Side-chain requirements for an antibody Fv against Escherichia coli YhbQ

The surface that the Fv covered on YhbQ, a UPF0213 protein from Escherichia coli, was largely helical and rich in arginine and lysine. It also included a strand and loop patch bearing tryptophan and threonine side chains. All structures and binding outcomes described here were computed, and none came from an experiment.

Target sequence: MTPWFLYLIRTADNKLYTGITTDVERRYQQHQSGKGAKALRGKGELTLAFSAPVGDRSLALRAEYRVKQLTKRQKERLVAESAGFAELLSSLQTPEIKSD

Starting Fv: VH: EVQLVQSGAEVKKPGSSVKVSCKASGGSSSLYLASWVRQAPGQGLEWMGVIIPEIDVTNYAQKFQGRVTITADESTSTAYMELSSLRSEDTAVYYCARLDISDDSGPYWGQGTLVTVSS VL: NFMLTQPHSVSESPGKTVTISCTRSSGDFPLEFVQWYQQRPGSAPTTVIYEISKRPSGVPDRFSGSIDSSSNSASLTISGLKTEDEADYYCQSEEESFRYWVFGGGTKLTVL

The predicted pose of the binder on its target:
């Protein structure tokens, strides 16, 4: 079974778009040709800044939401430091500890 | 295999609120998504919104923003949809549609809840 | 912001094959988020196809799904039609908003 991937697409105005898919190249080509996400249409040249395997669909959905909540600076750290994404995934798989 | 059981039919007056429940049993009780869809008599399916209970995130259709509240109780595997300021146009069958963490082949659908809004 | 357009109704004889189209108004379909639902009269919908062409357990292999990029449409094909297949059929996909569902208008299949 093909794992799900999380990816970041950089727009010409230097914003980072978060997505998930089972076929990064196919989805990236859809975005690049203007046939993908509405938010990416008319945004100039797109580049694939980051992609990484996640695992099953449930984990991918949770990772997508978590990454979409990140600031631009935090997303840039994921692009620059691949270990940061591995830590994010690990945190999603660890049960939340109830605080006092 | 997941089974979804919704609360029973309700008759409501204009201006009131209704809260419909959707309890999952069988299979996995850890559902990662609960979507709510309604169907007015003789009409198609209309998406209302979604909750992802594990991370307590909701997203609502623009038409219902401000009137709908979707919640979940993970301890009972139950999702809820509350619609306020009811009007006659809200008369419909309300469905929950849910995806299980371990099963990508869904969604599974509840049996539906008829809500009738009349004076 | 896209719409999914289905024919209002289709009909065909038992044993024959019918294809129901679902045309997307803008942008290409993301494969992972295209489903087909069957709704018999008086009943809740059930999933017959997910991720364009995959069948849930228990759905007969005479139900199949496909996509045609040139027409930007998804299709549900039902071969060996049975009278029990008489139902409304809905396609569904997602906007790029987080888990925002979009339904087609539905197609009434009559088996005569």
């Amino acid at each position: 079974m093909t794992p799900w991937f999380l990816y970041l697409i950089r727009t010409a105005d230097n914003k980072l778009y978060t997505g998930i898919t089972t076929d990064v190249e196919r989805r990236y080509q859809q975005h690049q040709s203007g046939k993908g996400a509405k938010a990416l249409r008319g945004k100039g040249e797109l580049t694939l800044a980051f992609s990484a395997p996640v695992g099953d669909r449930s984990l991918a959905l949770r990772a997508e939401y978590r990454v979409k909540q990140l600031t631009k600076r935090q997303k840039e750290r994921l692009v620059a430091e691949s270990a940061g994404f591995a830590e994010l995934l690990s945190s999603l798989q660890t049960p939340e500890i109830k605080s006092d | 295999e997941v089974q979804l059981v919704q609360s029973g039919a309700e008759v409501k007056k204009p201006g009131s609120s209704v809260k419909v429940s959707c309890k999952a049993s069988g299979g996995s009780s850890s559902l990662y998504l609960a979507s709510w869809v309604r169907q007015a008599p003789g009409q198609g399916l209309e998406w209302m919104g979604v909750i992802i209970p594990e991370i307590d995130v909701t997203n609502y259709a623009q038409k219902f923003q401000g009137r709908v509240t979707i919640t979940a109780d993970e301890s009972t595997s139950t999702a809820y949809m509350e619609l306020s300021s009811l009007r006659s146009e809200d008369t419909a069958v309300y469905y929950c549609a849910r995806l299980d963490i371990s099963d990508d082949s869904g969604p599974y659908w509840g049996q539906g809840t008829l809500v009738t809004v009349s004076s | 912001n896209f719409m999914l357009t289905q024919p209002h109704s289709v009909s065909e004889s038992p044993g024959k094959t019918v294809t129901i189209s679902c045309t997307r108004s803008s942008g290409d379909f993301p494969l992972e988020f295209v489903q087909w639902y069957q709704q018999r009269p008086g009943s809740a919908p059930t999933t017959v196809i997910y991720e364009i062409s995959k069948r849930p357990s228990g759905v007969p292999d005479r139900f199949s799904g496909s996509i045609d990029s040139s027409s930007n449409s998804a299709s549900l094909t039902i071969s060996g039609l049975k009278t029990e297949d008489e139902a409304d059929y809905y396609c569904q996909s997602e906007e790029e908003s987080f888990r925002y569902w979009v339904f087609g208008g539905g197609t009434k299949l009559t088996v005569l």

Binder residues carry the prefix H: (heavy chain) or L: (light chain), and unprefixed residues belong to YhbQ. Numbering is sequential along each chain and follows no antibody scheme. Each design was compared with the parent sequence, meaning the best design up to that point.

1. L:E32L with L:F33V was predicted to weaken binding greatly. In the parent, L:Glu32 hydrogen-bonded to Thr21 and Thr22, and both it and L:Phe33 lay against Trp4. The design could not be placed reliably on the target. Leucine's side chain cannot form those bonds and valine offers less surface to tryptophan, so either substitution may have contributed.

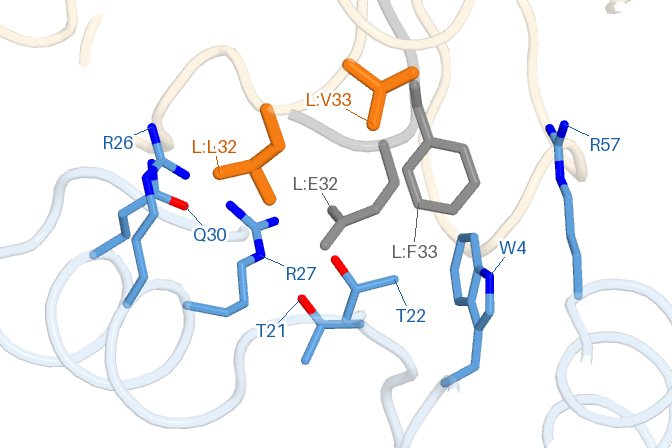
L:E32L and L:F33V near Trp4, Thr21 and Thr22, with old side chains gray, new ones orange and target residues blue. Dashes in these pictures mark polar contacts in a single prediction; the description keeps to bonds found in a majority of the models.

2. The design carrying H:S102N and L:P30I underperformed severely in silico. H:Ser102 had made no stable contact, and L:Pro30 had only grazed Arg27 and Gln30. No dependable complex emerged, which these contacts did not explain, although proline may have held CDR-L1 in shape.

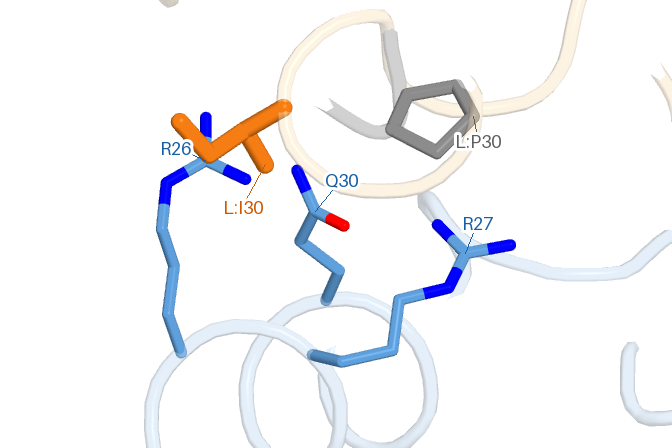
L:P30I beside Arg26, Arg27 and Gln30.

3. Pairing H:E54Y with L:F29Q was predicted to weaken binding. H:Glu54 had formed a salt bridge with Arg62, while L:Phe29 had bonded to Gln30 through its backbone. The new binding mode was uncertain, so a lost charge pair could not be distinguished from a disturbed CDR-L1.

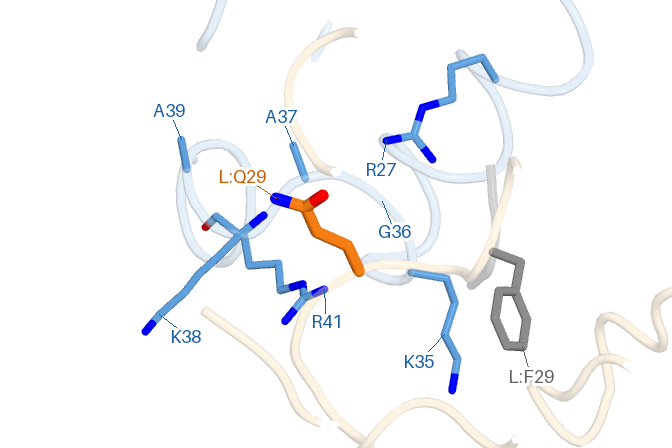
L:F29Q with Arg27, Lys35, Lys38 and Arg41.

4. H:I55S and L:R99L together underperformed in silico. H:Ile55 had rested on Tyr65, and L:Arg99 had contacted Leu61 while pairing with Glu64. The complex was not modelled convincingly, but the loss of nonpolar bulk at one site and positive charge at the other offered plausible causes.

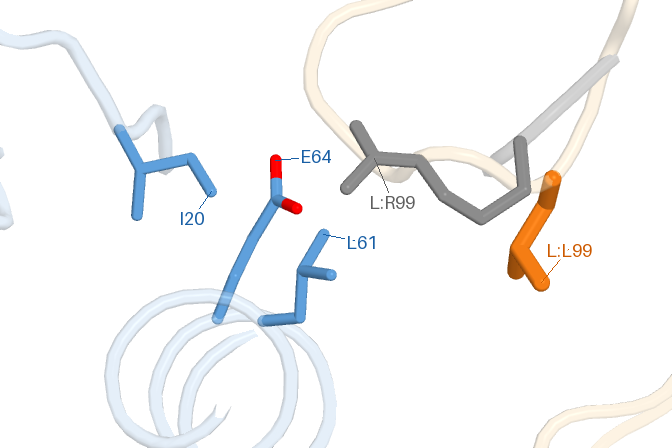
L:R99L near Ile20, Leu61 and Glu64.

5. With H:Y32S and L:F33W, predicted binding was much weaker. H:Tyr32 had covered Ser58 and Leu61, and L:Phe33 had met Trp4. Serine may have left a gap, or tryptophan may have crowded Trp4, but there was no trustworthy structure to settle the matter.

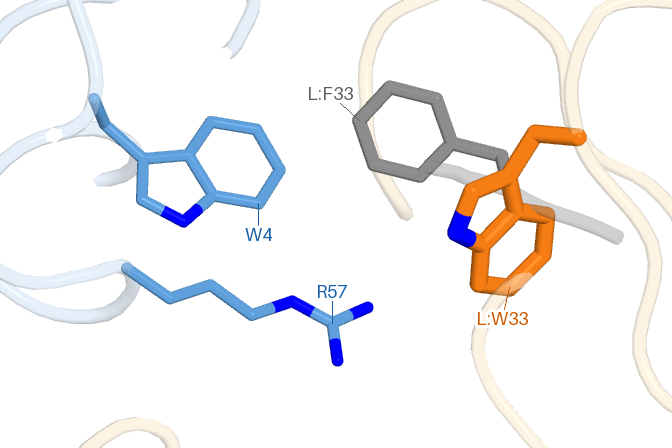
L:F33W alongside Trp4 and Arg57.

6. Substituting H:E54V and L:E32D was predicted to weaken binding. Valine removed the charge facing Arg62, and aspartate shortened the acid that had reached Thr21 and Thr22. The design's position on the target remained unresolved, as did each substitution's share of the loss.

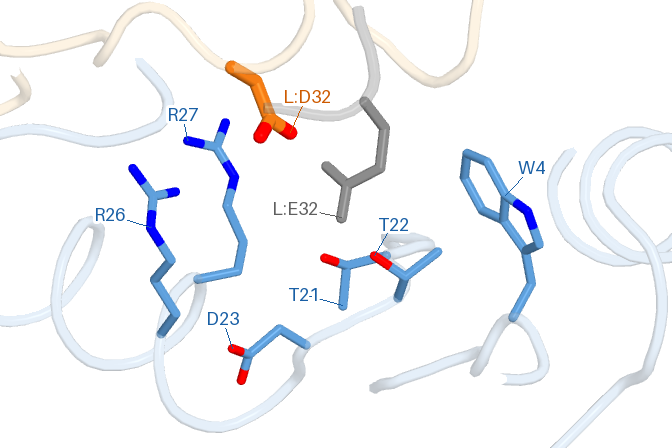
L:E32D with Trp4, Thr21, Thr22 and Arg26.

7. H:I101L with L:I52N left predicted binding essentially unchanged. H:Ile101 had contacted Ser58, whereas H:Leu101 met Leu61 as the Fv shifted. Neither residue at L:52 engaged the target steadily. New contacts, including H:Leu31 against Ser58 and Arg62, may have offset losses such as H:Tyr32 against Leu61 and H:Val57 against Tyr65. The parent sequence was retained.

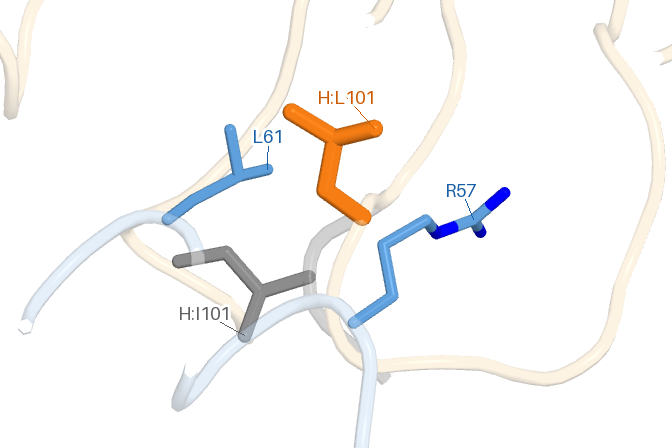
H:I101L beside Arg57 and Leu61.

8. The H:Y32F and L:F29E design underperformed by a wide margin in silico. It removed the hydroxyl from the ring adjoining Ser58 and Leu61, and placed a charge on the residue whose backbone had bonded to Gln30. No reliable complex was obtained. As in design 3, losing the L:Phe29 ring may have unsettled CDR-L1.

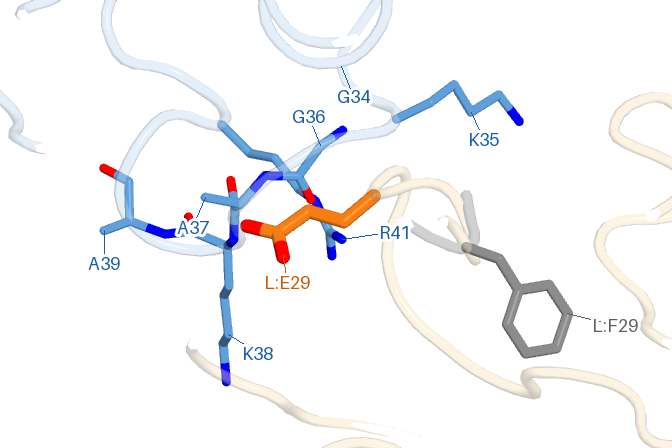
L:F29E near Lys35, Ala37, Lys38 and Arg41.

9. H:I101L with L:E94D was predicted to strengthen binding greatly. H:Leu101 again exchanged Ser58 for Leu61, a suitable nonpolar partner, while neither acid at L:94 made a steady contact. L:Ser97 gained a hydrogen bond to Glu64, L:Glu96 switched its salt bridge from Arg27 to Lys68, and H:Leu31 reached Arg62. Packing of H:Tyr32 on Leu61 and H:Asp104 on Arg57 was lost. Because design 7 shared H:I101L without improving, L:E94D may have helped indirectly by adjusting CDR-L3, although it was never tested alone. This design became the parent sequence.

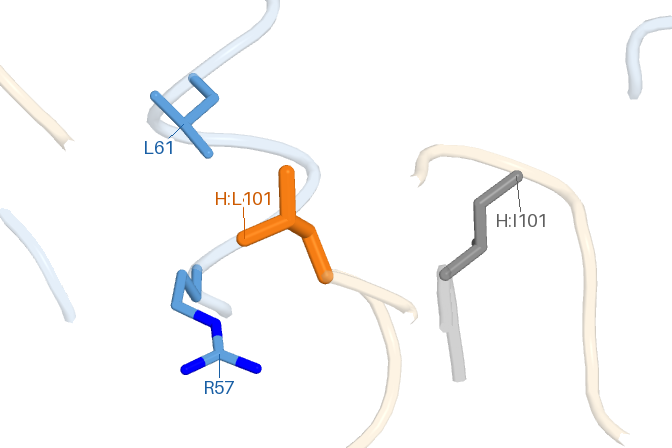
H:I101L shown with Arg57 and Leu61.

10. Adding H:L99Y and L:D28N caused a steep fall in predicted binding. H:Tyr99 packed against and hydrogen-bonded to Arg57, which leucine had only brushed. However, L:Asp28 had contacted Gln30 and bonded backbone to backbone with Lys35, whereas L:Asn28 scarcely reached Lys35. The bond from L:Phe29 to Gln30 also disappeared, suggesting that a loosened CDR-L1 outweighed the new heavy-chain contacts.

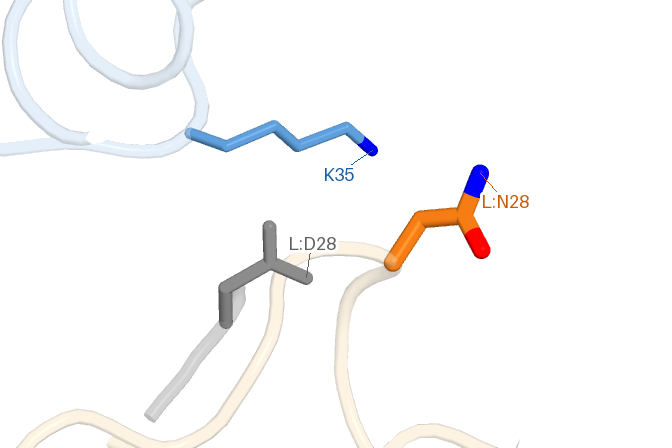
L:D28N next to Lys35.

11. H:S30Y combined with L:E32D markedly underperformed in silico. Position H:30 merely traded a marginal contact with Arg62 for another with Ile97. L:Asp32 left the Trp4, Thr21 and Thr22 site to pair with Arg26. The Fv shifted, and H:Leu101 lost Leu61. The shorter acid probably anchored the light chain less well.

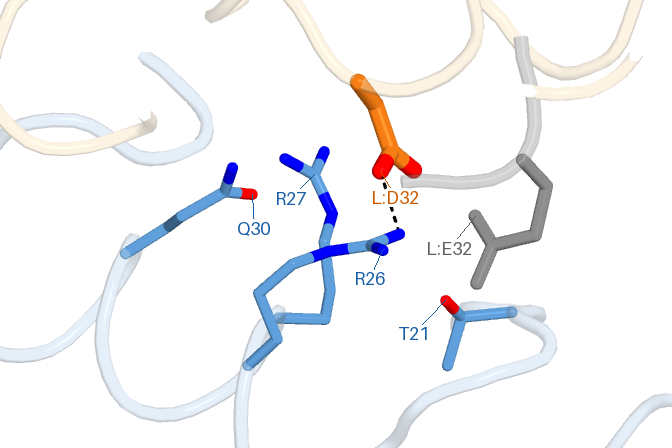
L:E32D among Thr21, Arg26, Arg27 and Gln30.

12. Together, H:L31D and L:E32D were predicted to weaken binding. H:Asp31 replaced leucine's packing on Arg62 with a salt bridge and hydrogen-bonded to Ser58, while H:Glu54 lost its own bridge to Arg62. L:Asp32 kept Trp4 and Thr22 but lost Thr21 and the bond to the Thr22 backbone. Designs 6 and 11 had also underperformed in silico with this aspartate, consistent with a need for glutamate's reach.

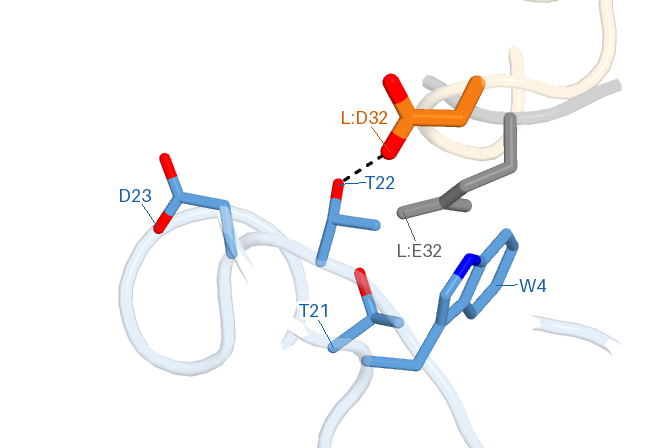
L:E32D beside Trp4, Thr21, Thr22 and Asp23.

13. The design with L:E32Y and L:E51W underperformed heavily in silico. L:Tyr32 made no stable contact where glutamate had bonded to the threonines, and L:Trp51 lay against Arg57 in place of a salt bridge. The Fv moved, and L:Asp28 lost its Gln30 contact and its backbone bond to Lys35. Aromatic bulk appeared to be a poor substitute for these polar interactions.

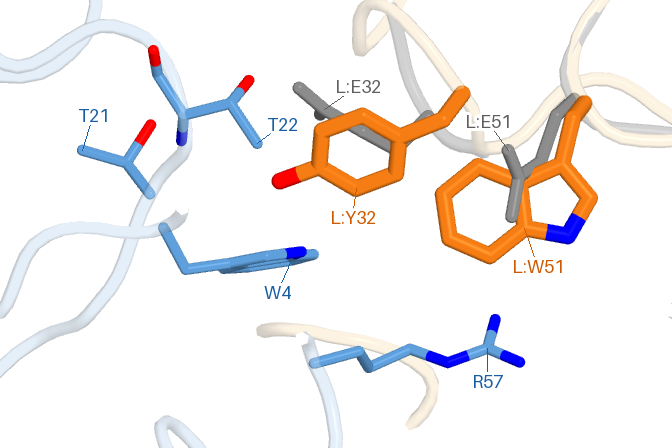
L:E32Y and L:E51W with Trp4, Thr21, Thr22 and Arg57.

14. The design with H:L31D and H:E54I far outperformed the parent in silico. H:Asp31 contacted and hydrogen-bonded to Ser58, whereas leucine had leaned on Arg62. H:Ile54 packed against Arg62 in place of glutamate's salt bridge. H:Ile55 gained Leu61, H:Leu99 gained Arg57, and H:Leu101 formed a backbone bond with Ser58, although L:Glu96 lost its links to Tyr17 and Lys68. An acid suits serine's hydroxyl and isoleucine suits arginine's aliphatic stem, so the pair may have seated the heavy chain more closely. Neither substitution was isolated, and both entered the parent sequence.

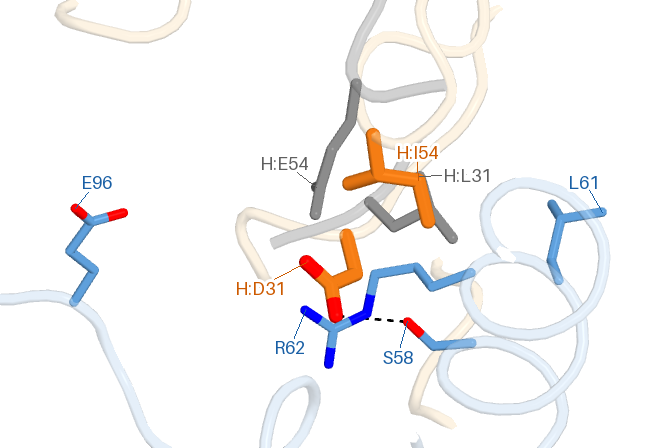
H:L31D and H:E54I near Ser58, Leu61 and Arg62.

15. H:D100Q plus L:E51W was predicted to weaken binding. H:Gln100 preserved the backbone bond to Arg57, but L:Trp51 gave up the salt bridge to that residue and settled against Thr2 and Trp4. L:Asp28 again lost Gln30 and its backbone bond to Lys35. Removing acids near Arg57 probably reduced charge complementarity.

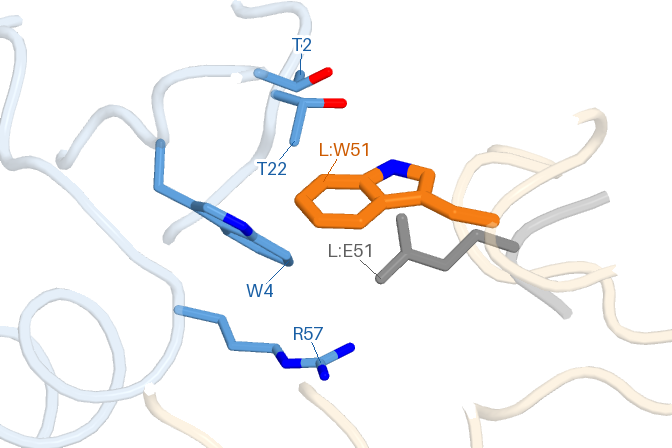
L:E51W with Thr2, Trp4, Thr22 and Arg57.

16. With H:D100E and H:S102R, the design roughly matched the parent in silico. H:Glu100 kept both the charge and the backbone bond to Arg57. H:Ser102 had only skimmed Asp56 and Ser58, whereas H:Arg102 paired with Asp56 but also approached the positive Arg62. Attraction and repulsion may have cancelled, and the parent sequence was kept.

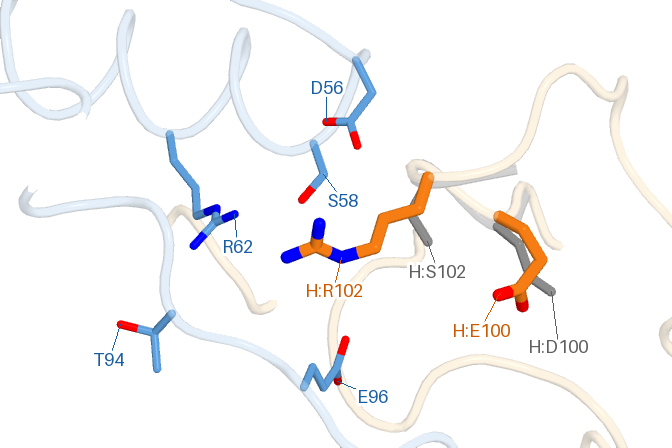
H:S102R and H:D100E near Asp56, Ser58 and Arg62.

17. H:S105P with L:L31W was predicted to weaken binding sharply. Proline, which lacks an amide hydrogen, lost serine's backbone bond to Arg57. L:Leu31 had fitted against Asp23 and Arg26, but the larger tryptophan only grazed Gln30. The Fv shifted, and L:Asp28 lost Gln30 and Lys35. New links from H:Asp104 to Arg57 and from L:Glu32 to Arg27 apparently did not compensate.

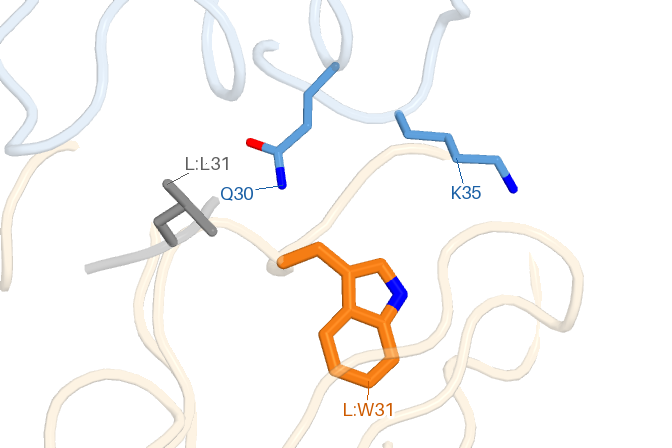
L:L31W beside Gln30 and Lys35.

Design 14 was the best overall. It carried H:L31D, H:E54I, H:I101L and L:E94D, had a confidently modelled interface, and was predicted to bind far more strongly than the starting Fv.

Final Fv: VH: EVQLVQSGAEVKKPGSSVKVSCKASGGSSSDYLASWVRQAPGQGLEWMGVIIPIIDVTNYAQKFQGRVTITADESTSTAYMELSSLRSEDTAVYYCARLDLSDDSGPYWGQGTLVTVSS VL: NFMLTQPHSVSESPGKTVTISCTRSSGDFPLEFVQWYQQRPGSAPTTVIYEISKRPSGVPDRFSGSIDSSSNSASLTISGLKTEDEADYYCQSDEESFRYWVFGGGTKLTVL

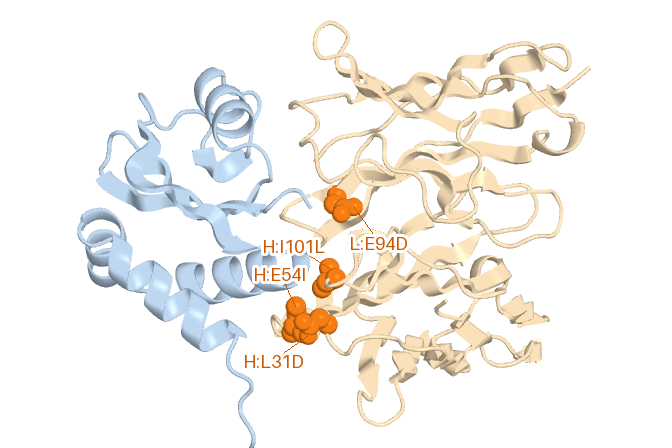
The final complex, with YhbQ pale blue, the Fv pale orange and side chains that differ from the start as orange spheres.

Since substitutions came in pairs, preferences at single positions remained inferences. On the light chain, the predictions favored glutamate at L:32, long enough to bond to Thr21 and Thr22, with L:Phe33 against Trp4. They also favored an intact stretch from L:Asp28 to L:Leu31 along Asp23, Arg26, Arg27, Gln30 and Lys35. Complementary charges completed this side, with L:Glu51 facing Arg57 and L:Arg99 facing Glu64, while aspartate at L:94 possibly gave indirect support.

On the heavy chain, the predictions favored a small hydrogen-bond acceptor at H:31 for Ser58, and aliphatic residues at H:54, H:55, H:99 and H:101 against Arg57, Leu61, Arg62 and Tyr65. The CDR-H3 backbone held Arg57 through H:100, H:103 and H:105. The predictions disfavored designs that shortened or replaced L:Glu32, made L:29 polar, put tryptophan at L:31, L:33 or L:51, or placed proline at H:105.